# Mutations in a minibinder against a Phragmitibacter flavus H-type lectin domain-containing protein

Target sequence: MAASARIESLSRICMFNRTLIELNKIGNPITGDAANDEGQSTKALREGLIAAATMDRMYTASIPWKVLSSKVGVGVLTEGWNLAGVEEDTQEIRTFVVDVFFDSTFVSPPVVQLGLTGFDIDDRDSSRLTLTAENITQSGFQVLVTTWAGTRVYAAEFNWLAIGA

Starting binder: PRVRVKRYFHETEEIEEVEVDVTEDEARLIFSRDLTVEESKEIIERLTGEDDIEEVRLFASAEGEDVVRFMYSDGGRNAQLKVTLLPDN

Backbone model:
């Protein structure tokens, strides 16, 4: 949802084989459905997309790679935020879960990398924050934002990057 | 268009919420995801009526394209602002 990542191709061949230039502007739900123009160029494009898909099925060992990514920010004004409140002197681990859904399904669960790009943590205690990618599937994954002890996390922002076929 | 503006002050943990009417051009700017620090400051000042806004940072939001999140200082108070685009009635 907030991770509505645009497909970022590693190569034109991957884009051509997978998304088919079809997603360009002709009924592509990822690039905006308003591109459903049925003119002459639309017909030619559609025919090219079909041919490309047929060729892709003929390749036996080719697995085109794709990269999806987005930026996500969460914090005290996010529904269900539980990382800003703490009982003093506790070792309690607190976790907020962010669900990420891919705009395009991978052939198999991708590799996911996270990168923290910002945070806001109360300075009355040590800064404690971890981000982990969990439950990675072909369709999405979860980011577990975790803190513990007396730390109060007011906000966290991160990039995610998913690479696979 | 109307926006819902939620503001959270770290030190008091108070949440304030108001709805603000904005122009189409203002909404397009607010939700562009391409704001400069100066534009962000102006937006916060416009939406809150405050004029001592410093240390502005734009954050992405997990809630989608209709939500923008800011962090800033308002007269020495640390605050967050979440702006949500509301559907028309």
């Amino acid at each position: 949802m907030a991770a509505s990542a645009r497909i970022e191709s590693l190569s034109r061949i991957c884009m051509f084989n997978r998304t088919l230039i079809e997603l360009n502007k002709i009924g592509n739900p990822i690039t905006g459905d308003a591109a459903n123009d049925e003119g002459q160029s639309t017909k030619a494009l559609r025919e090219g997309l079909i041919a490309a898909a047929t060729m892709d099925r003929m390749y036996t060992a080719s697995i085109p790679w794709k990269v999806l990514s987005s930026k996500v920010g969460v914090g005290v004004l996010t529904e269900g935020w539980n990382l800003a409140g703490v009982e003093e002197d506790t070792q309690e681990i607190r976790t907020f879960v962010v669900d990420v859904f891919f705009d395009s399904t991978f052939v198999s669960p991708p590799v996911v990398q996270l990168g923290l790009t910002g945070f806001d943590i109360d300075d009355r205690d040590s800064s404690r924050l971890t981000l982990t990618a969990e439950n990675i599937t072909q369709s999405g994954f979860q980011v577990l934002v975790t803190t513990w002890a007396g730390t109060r996390v007011y906000a966290a922002e991160f990039n995610w990057l998913a690479i696979g076929a | 268009p109307r926006v819902r503006v939620k503001r959270y002050f770290h030190e008091t943990e108070e949440i304030e919420e108001v709805e603000v009417d904005v122009t189409e051009d203002e909404a397009r700017l607010i939700f562009s995801r391409d704001l400069t620090v100066e534009e962000s400051k102006e937006i916060i000042e416009r939406l809150t009526g405050e004029d001592d806004i410093e240390e502005v940072r734009l954050f992405a939001s997990a809630e989608g394209e209709d939500v923008v999140r800011f962090m800033y200082s308002d007269g020495g108070r640390n605050a967050q602002l979440k702006v949500t685009l509301l559907p028309d009635n």

All structures and outcomes here were computed, and no affinity was measured.

## Tyr8→Val/Ala60→Gln/Lys82→Ser

In the starting binder, the initial reference, Tyr8 lay against target Val76, Leu77 and Tyr154. Ala60 touched target Lys71 and Val72 and hydrogen-bonded through its backbone to Gly73 and Glu157. Lys82 contacted target Leu77 and bonded to its backbone. Modeling suggested that the mutant lost affinity. No reliable pose emerged, but shortening Tyr8 and Lys82 may have uncovered Leu77.

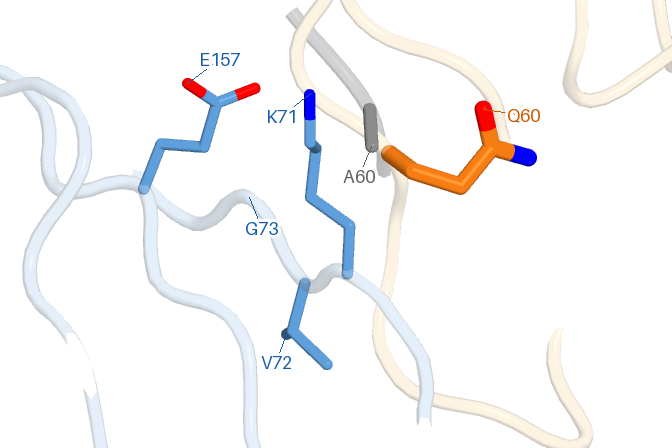
Ala60→Gln with target Lys71, Val72, Gly73 and Glu157 (old side chain gray, new orange, target residues blue). Each close-up shows one of several predicted models, with close polar atoms joined by dashes; a bond that most other predictions lack is treated as absent in the text.

## Ala60→His/Ser61→Tyr/Arg69→Tyr

Beside binder Ala60, Ser61 grazed target Gly73, while Arg69 rested on target Val74 and hydrogen-bonded to Thr78. This variant was predicted to bind less tightly than the reference. Its placement was uncertain; the added rings possibly crowded the target strand around Gly73.

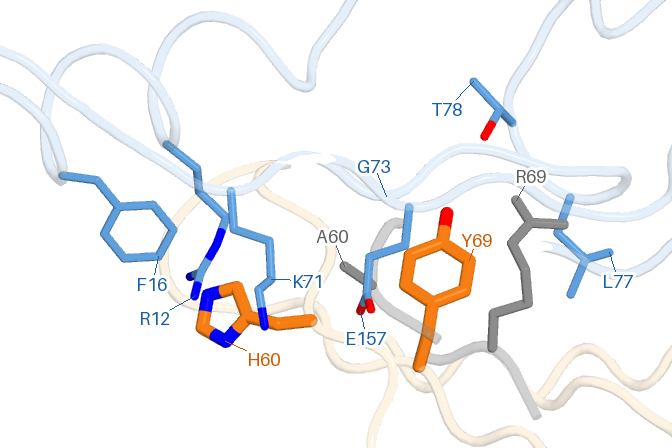
Ala60→His/Arg69→Tyr with target residues including Lys71, Gly73, Thr78 and Glu157.

## Glu13→Ala/Ala60→Glu

Binder Glu13 only brushed target Arg152, whereas Ala60 sat against the target's Lys71–Gly73 strand. The mutations left an about equally good binder in the predictions, and were not kept. Glu60 retained contact with target Lys71 and the backbone bond to Glu157, though the Gly73 bond and several other contacts disappeared. Position 60 apparently could accommodate a longer side chain.

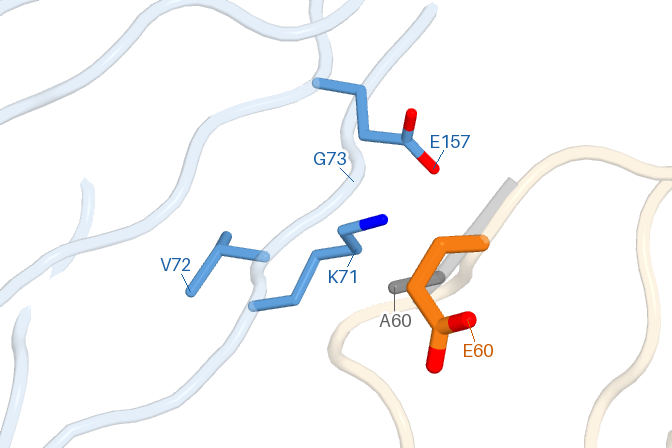
Ala60→Glu with target Lys71, Val72, Gly73 and Glu157.

## Glu13→Ala/Arg57→Ile/Phe59→Tyr

Binder Glu13 was peripheral, but Arg57 bonded to the backbone of target Thr117 and formed a salt bridge with Glu157. Phe59 covered target Gly118 and Ala155–Glu157. The computed outcome was a steep decline in binding, with no dependable pose. Isoleucine cannot replace arginine's polar bonds, and tyrosine may have buried an unpaired hydroxyl.

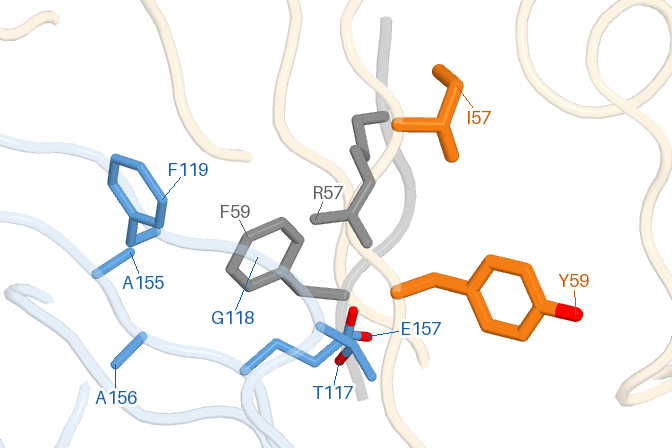
Arg57→Ile/Phe59→Tyr with target Thr117–Phe119 and Ala155–Glu157.

## Met71→Phe/Lys82→Arg

Binder Met71 contacted target Asp120 and Ala155, and Lys82 held target Leu77. Predicted binding deteriorated relative to the reference. The complex could not be modeled confidently, so a poor fit of the rigid ring or the broader arginine tip remained conjecture.

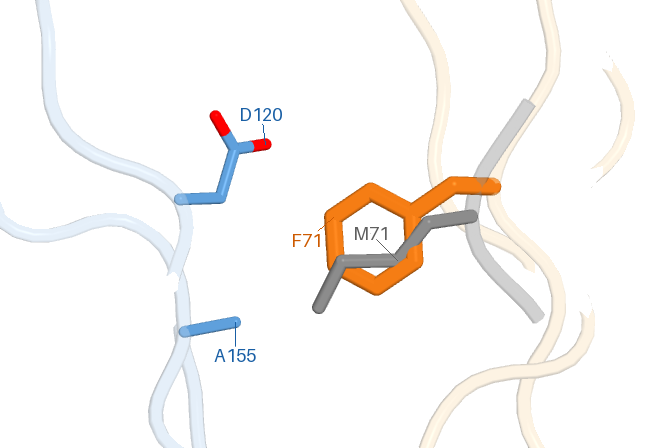
Met71→Phe with target Asp120 and Ala155.

## Lys6→Met/His10→Arg

Binder Lys6 lay on target Leu77, and His10, in a loop, on target Tyr154. Modeling indicated a gain in affinity, and this design became the reference. Arg10 kept the Tyr154 contact and added a salt bridge to target Asp120, probably through its greater reach and positive charge. Met6 offered Leu77 an uncharged, hydrophobic partner. Neither mutation was tested alone.

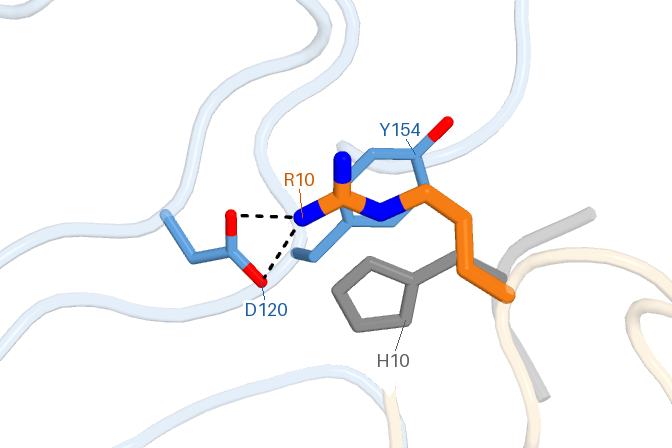
His10→Arg with target Asp120 and Tyr154.

## Arg10→Pro/Arg69→Gln

Binder Arg10 engaged target Asp120 and Tyr154, while Arg69 hydrogen-bonded to target Thr78 and the Val74 backbone. The variant was expected to bind much less tightly. Pro10 still touched Tyr154 but could not form the salt bridge, and Gln69 merely skimmed the target. These losses likely outweighed new contacts from binder Phe59 and Glu63.

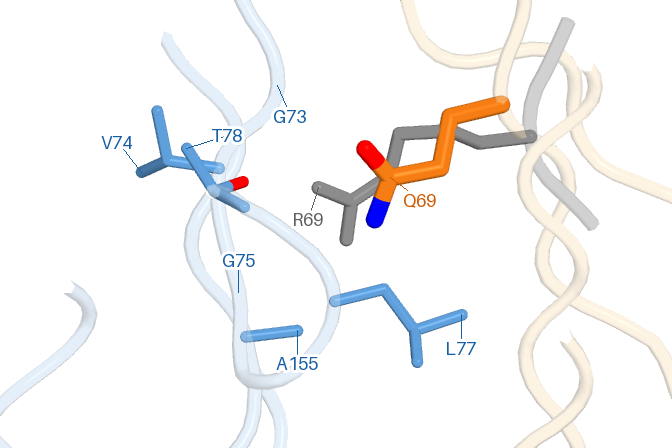
Arg69→Gln with target Gly73, Val74, Gly75, Leu77, Thr78 and Ala155.

## Arg7→Asp/Arg10→Lys

Binder Arg7 scarcely reached target Leu77, while Arg10 paired with target Asp120. The substitutions left a far weaker predicted binder with no settled pose. Lysine preserved the charge, so arginine's reach and flat guanidinium group may have mattered, although the charge reversal at position 7 could also have been responsible.

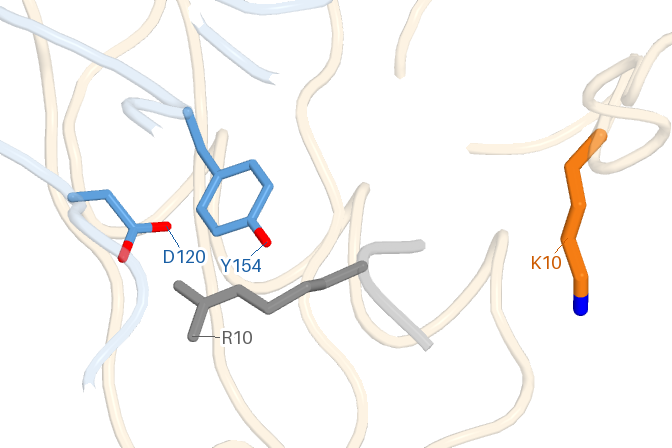
Arg10→Lys with target Asp120 and Tyr154, the variant superimposed on the earlier design's pose.

## Glu13→Asp/Leu81→Phe

Binder Glu13 and Leu81 made only glancing contact with target Arg152 and Leu77, respectively. The computed outcome was essentially no change, and the reference stayed. Asp13 had no persistent contact and Phe81 remained marginal. Gains by binder Phe59 along target Lys71–Gly73 perhaps offset losses at binder Ala60 and Met71.

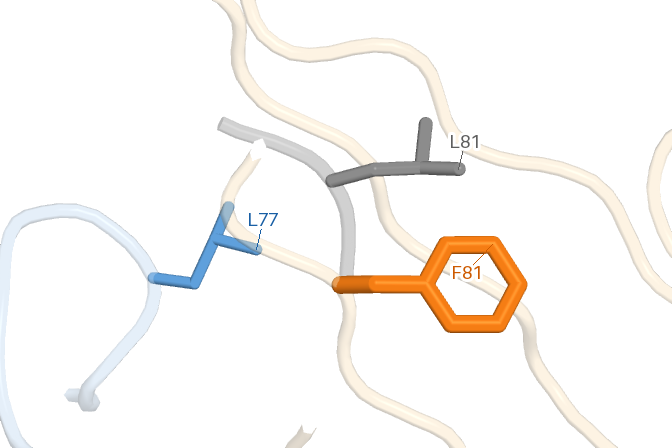
Leu81→Phe with target Leu77.

## Met6→Phe/Phe59→Met/Lys82→Gly

Binder Met6 and Lys82 both pressed on target Leu77, and Phe59 on target Gly118 and Glu157. Binding fell below the reference in the model. All three replacements barely met the target, and Gly82 lacked the bond to the Leu77 backbone. A new salt bridge from binder Glu13 to target Arg152 apparently could not compensate for the looser packing.

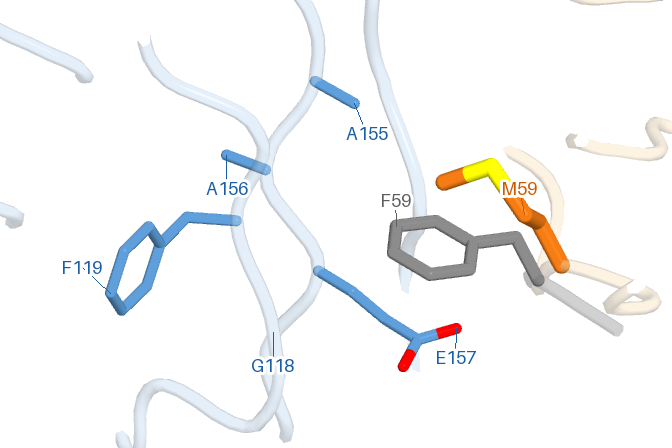
Phe59→Met with target Gly118, Phe119 and Ala155–Glu157.

## Tyr8→Leu/Phe59→Tyr/Lys82→Ala

Binder Tyr8 and Lys82 flanked target Leu77, with Tyr8 also on Val76, while Phe59 lay over target Gly118 and Glu157. Modeling suggested a large loss of affinity and gave no trustworthy pose. Reduced coverage of Leu77 and the added hydroxyl at position 59 were both plausible causes.

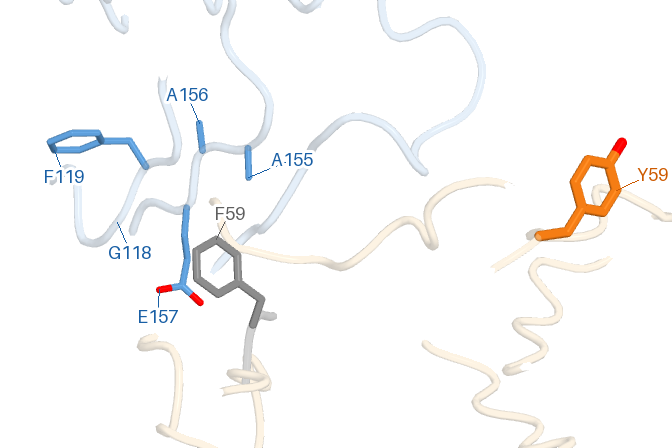
Phe59→Tyr with target Gly118, Phe119 and Ala155–Glu157, the variant superimposed on the earlier design's pose.

## Arg10→Tyr/Glu13→Tyr

Binder Arg10 spanned target Asp120 and Tyr154, and Glu13 lay near target Arg152. The variant was predicted to bind far more weakly, and its position was unresolved. Tyrosine cannot form a salt bridge with Asp120, which probably contributed.

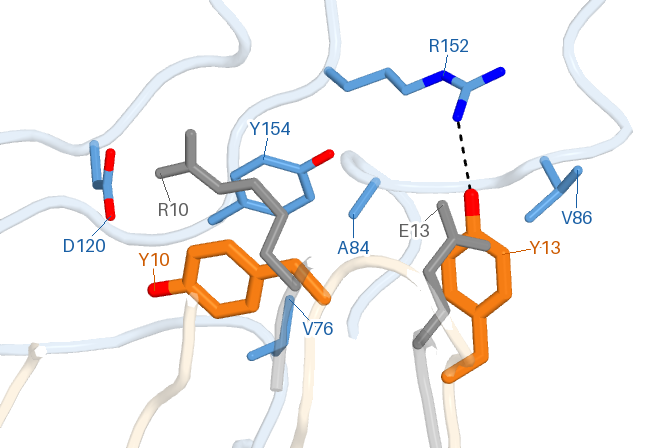
Arg10→Tyr/Glu13→Tyr with target residues including Asp120, Arg152 and Tyr154.

## Arg10→Leu/Lys82→Arg

Binder Arg10 supplied the charge opposite target Asp120, and Lys82 bonded to the backbone of target Leu77. The pair yielded a much poorer binder in the calculations, without a credible pose. Loss of the salt bridge again fitted the result, though Arg82 had also appeared in an earlier decline.

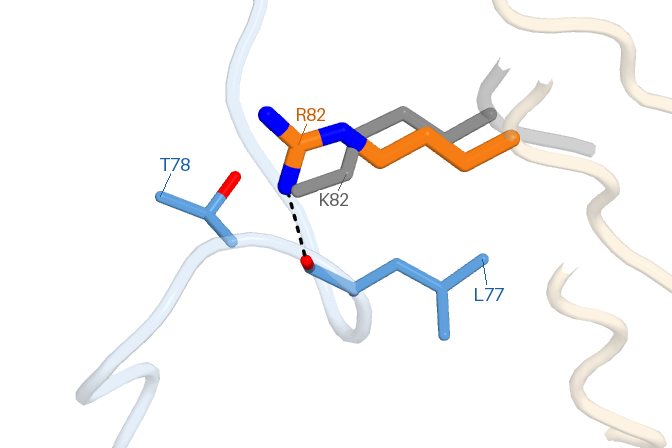
Lys82→Arg with target Leu77 and Thr78.

## Asp52→Asn/Arg69→Leu/Gln80→Asn

Binder Asp52 had no stable target contact. Arg69 engaged target Val74 and Thr78, and Gln80 touched target Val76 and bonded to the Tyr154 backbone. The predicted outcome was an improvement, making this the reference. Leu69 packed against target Gly73 and Val74, Asn80 kept Val76, and Asn52 stayed clear. Binder Tyr8 gained contact with target Tyr154, and Glu63 with Thr78. Closer nonpolar packing may have outweighed the lost hydrogen bonds and the lost salt bridge from binder Arg57, but no mutation was isolated.

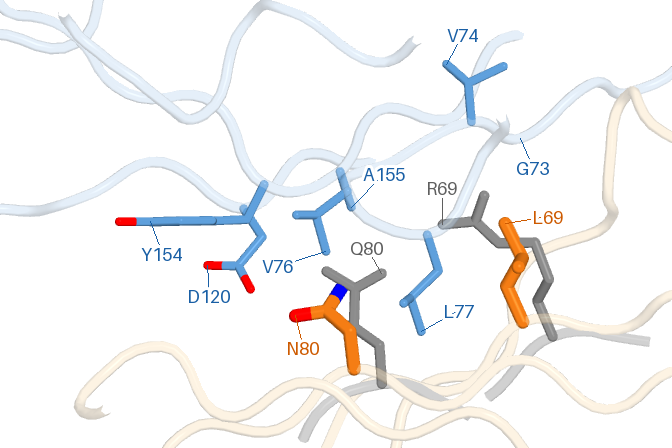
Arg69→Leu/Gln80→Asn with target residues including Gly73, Val74, Val76 and Tyr154.

## Met6→Gln/Met71→Val/Ala79→Arg

Binder Met6 contacted target Leu77 and Met71 contacted target Ala155, while Ala79 had no steady partner. Computed binding held about level, and the mutations were set aside. Gln6 only grazed Leu77, Val71 met target Asp120 instead, and Arg79 remained unengaged. Neither methionine therefore seemed essential.

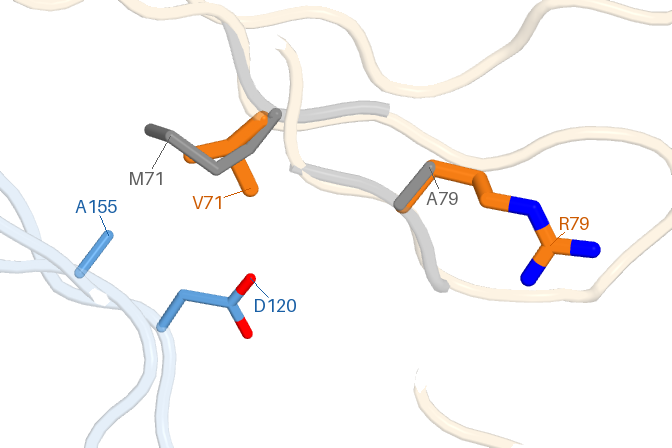
Met71→Val/Ala79→Arg with target Asp120 and Ala155, the old binder superimposed on the new pose.

## Ser61→Ala/Asp74→Ala/Gly75→Asp

Binder Ser61 lightly touched target Gly73, and binder Asp74 and Gly75 made no lasting target contact. Modeling pointed to a sharp drop in affinity. The new residues remained marginal or unengaged; binder Glu63 and Met71 lost packing, while Phe59 gained target Phe119. These shifts hardly explained so large an effect, though replacing glycine may have strained the binder's loop.

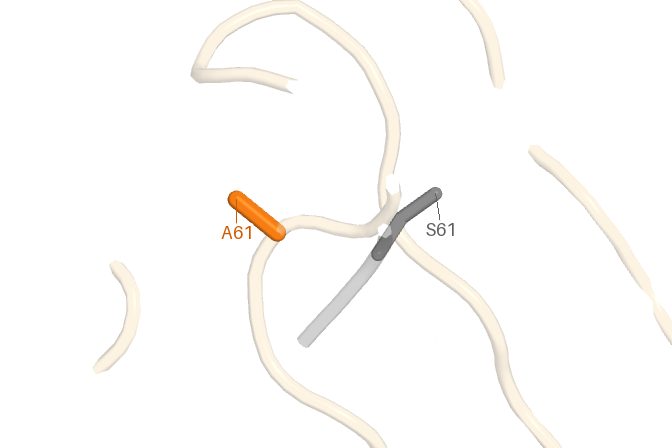
Ser61→Ala, with the old binder superimposed on the new pose and no target residue near enough to draw.

## The final design and the target's preferences

The best design carried Lys6→Met/His10→Arg/Asp52→Asn/Arg69→Leu/Gln80→Asn. It had a confidently modeled interface and was predicted to bind far better than the starting binder.

Final binder: PRVRVMRYFRETEEIEEVEVDVTEDEARLIFSRDLTVEESKEIIERLTGEDNIEEVRLFASAEGEDVVLFMYSDGGRNANLKVTLLPDN

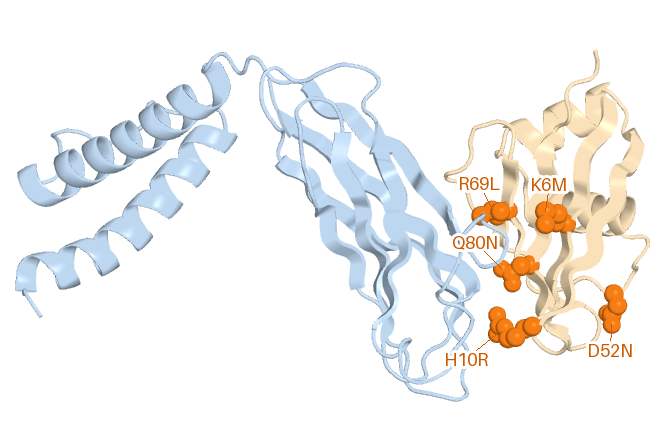
The final complex, with the target pale blue, the binder pale orange and side chains differing from the start as orange spheres.

The predictions favored arginine at binder position 10, reaching target Asp120 and Tyr154. They also favored nonpolar cover for target Val76 and Leu77, supplied by binder Met6, Tyr8, Ile15, Asn80 and Lys82, the last also bonding to the Leu77 backbone. Binder Phe59 suited the surface at target Gly118 and Ala155–Glu157, and Leu69 suited target Gly73 and Val74. The backbones of binder Ala60 and Ala62 paired with target Gly73, while Glu63 engaged target Thr78 and Glu79.

Some substitutions at binder positions 6, 13, 60, 71, 79 and 81 were tolerated. The predictions argued against replacing Arg10, even with lysine, altering Tyr8, Phe59 or Lys82, or disturbing Ser61, Asp74 and Gly75 together. Because every design combined mutations, these preferences for individual positions remained inferences.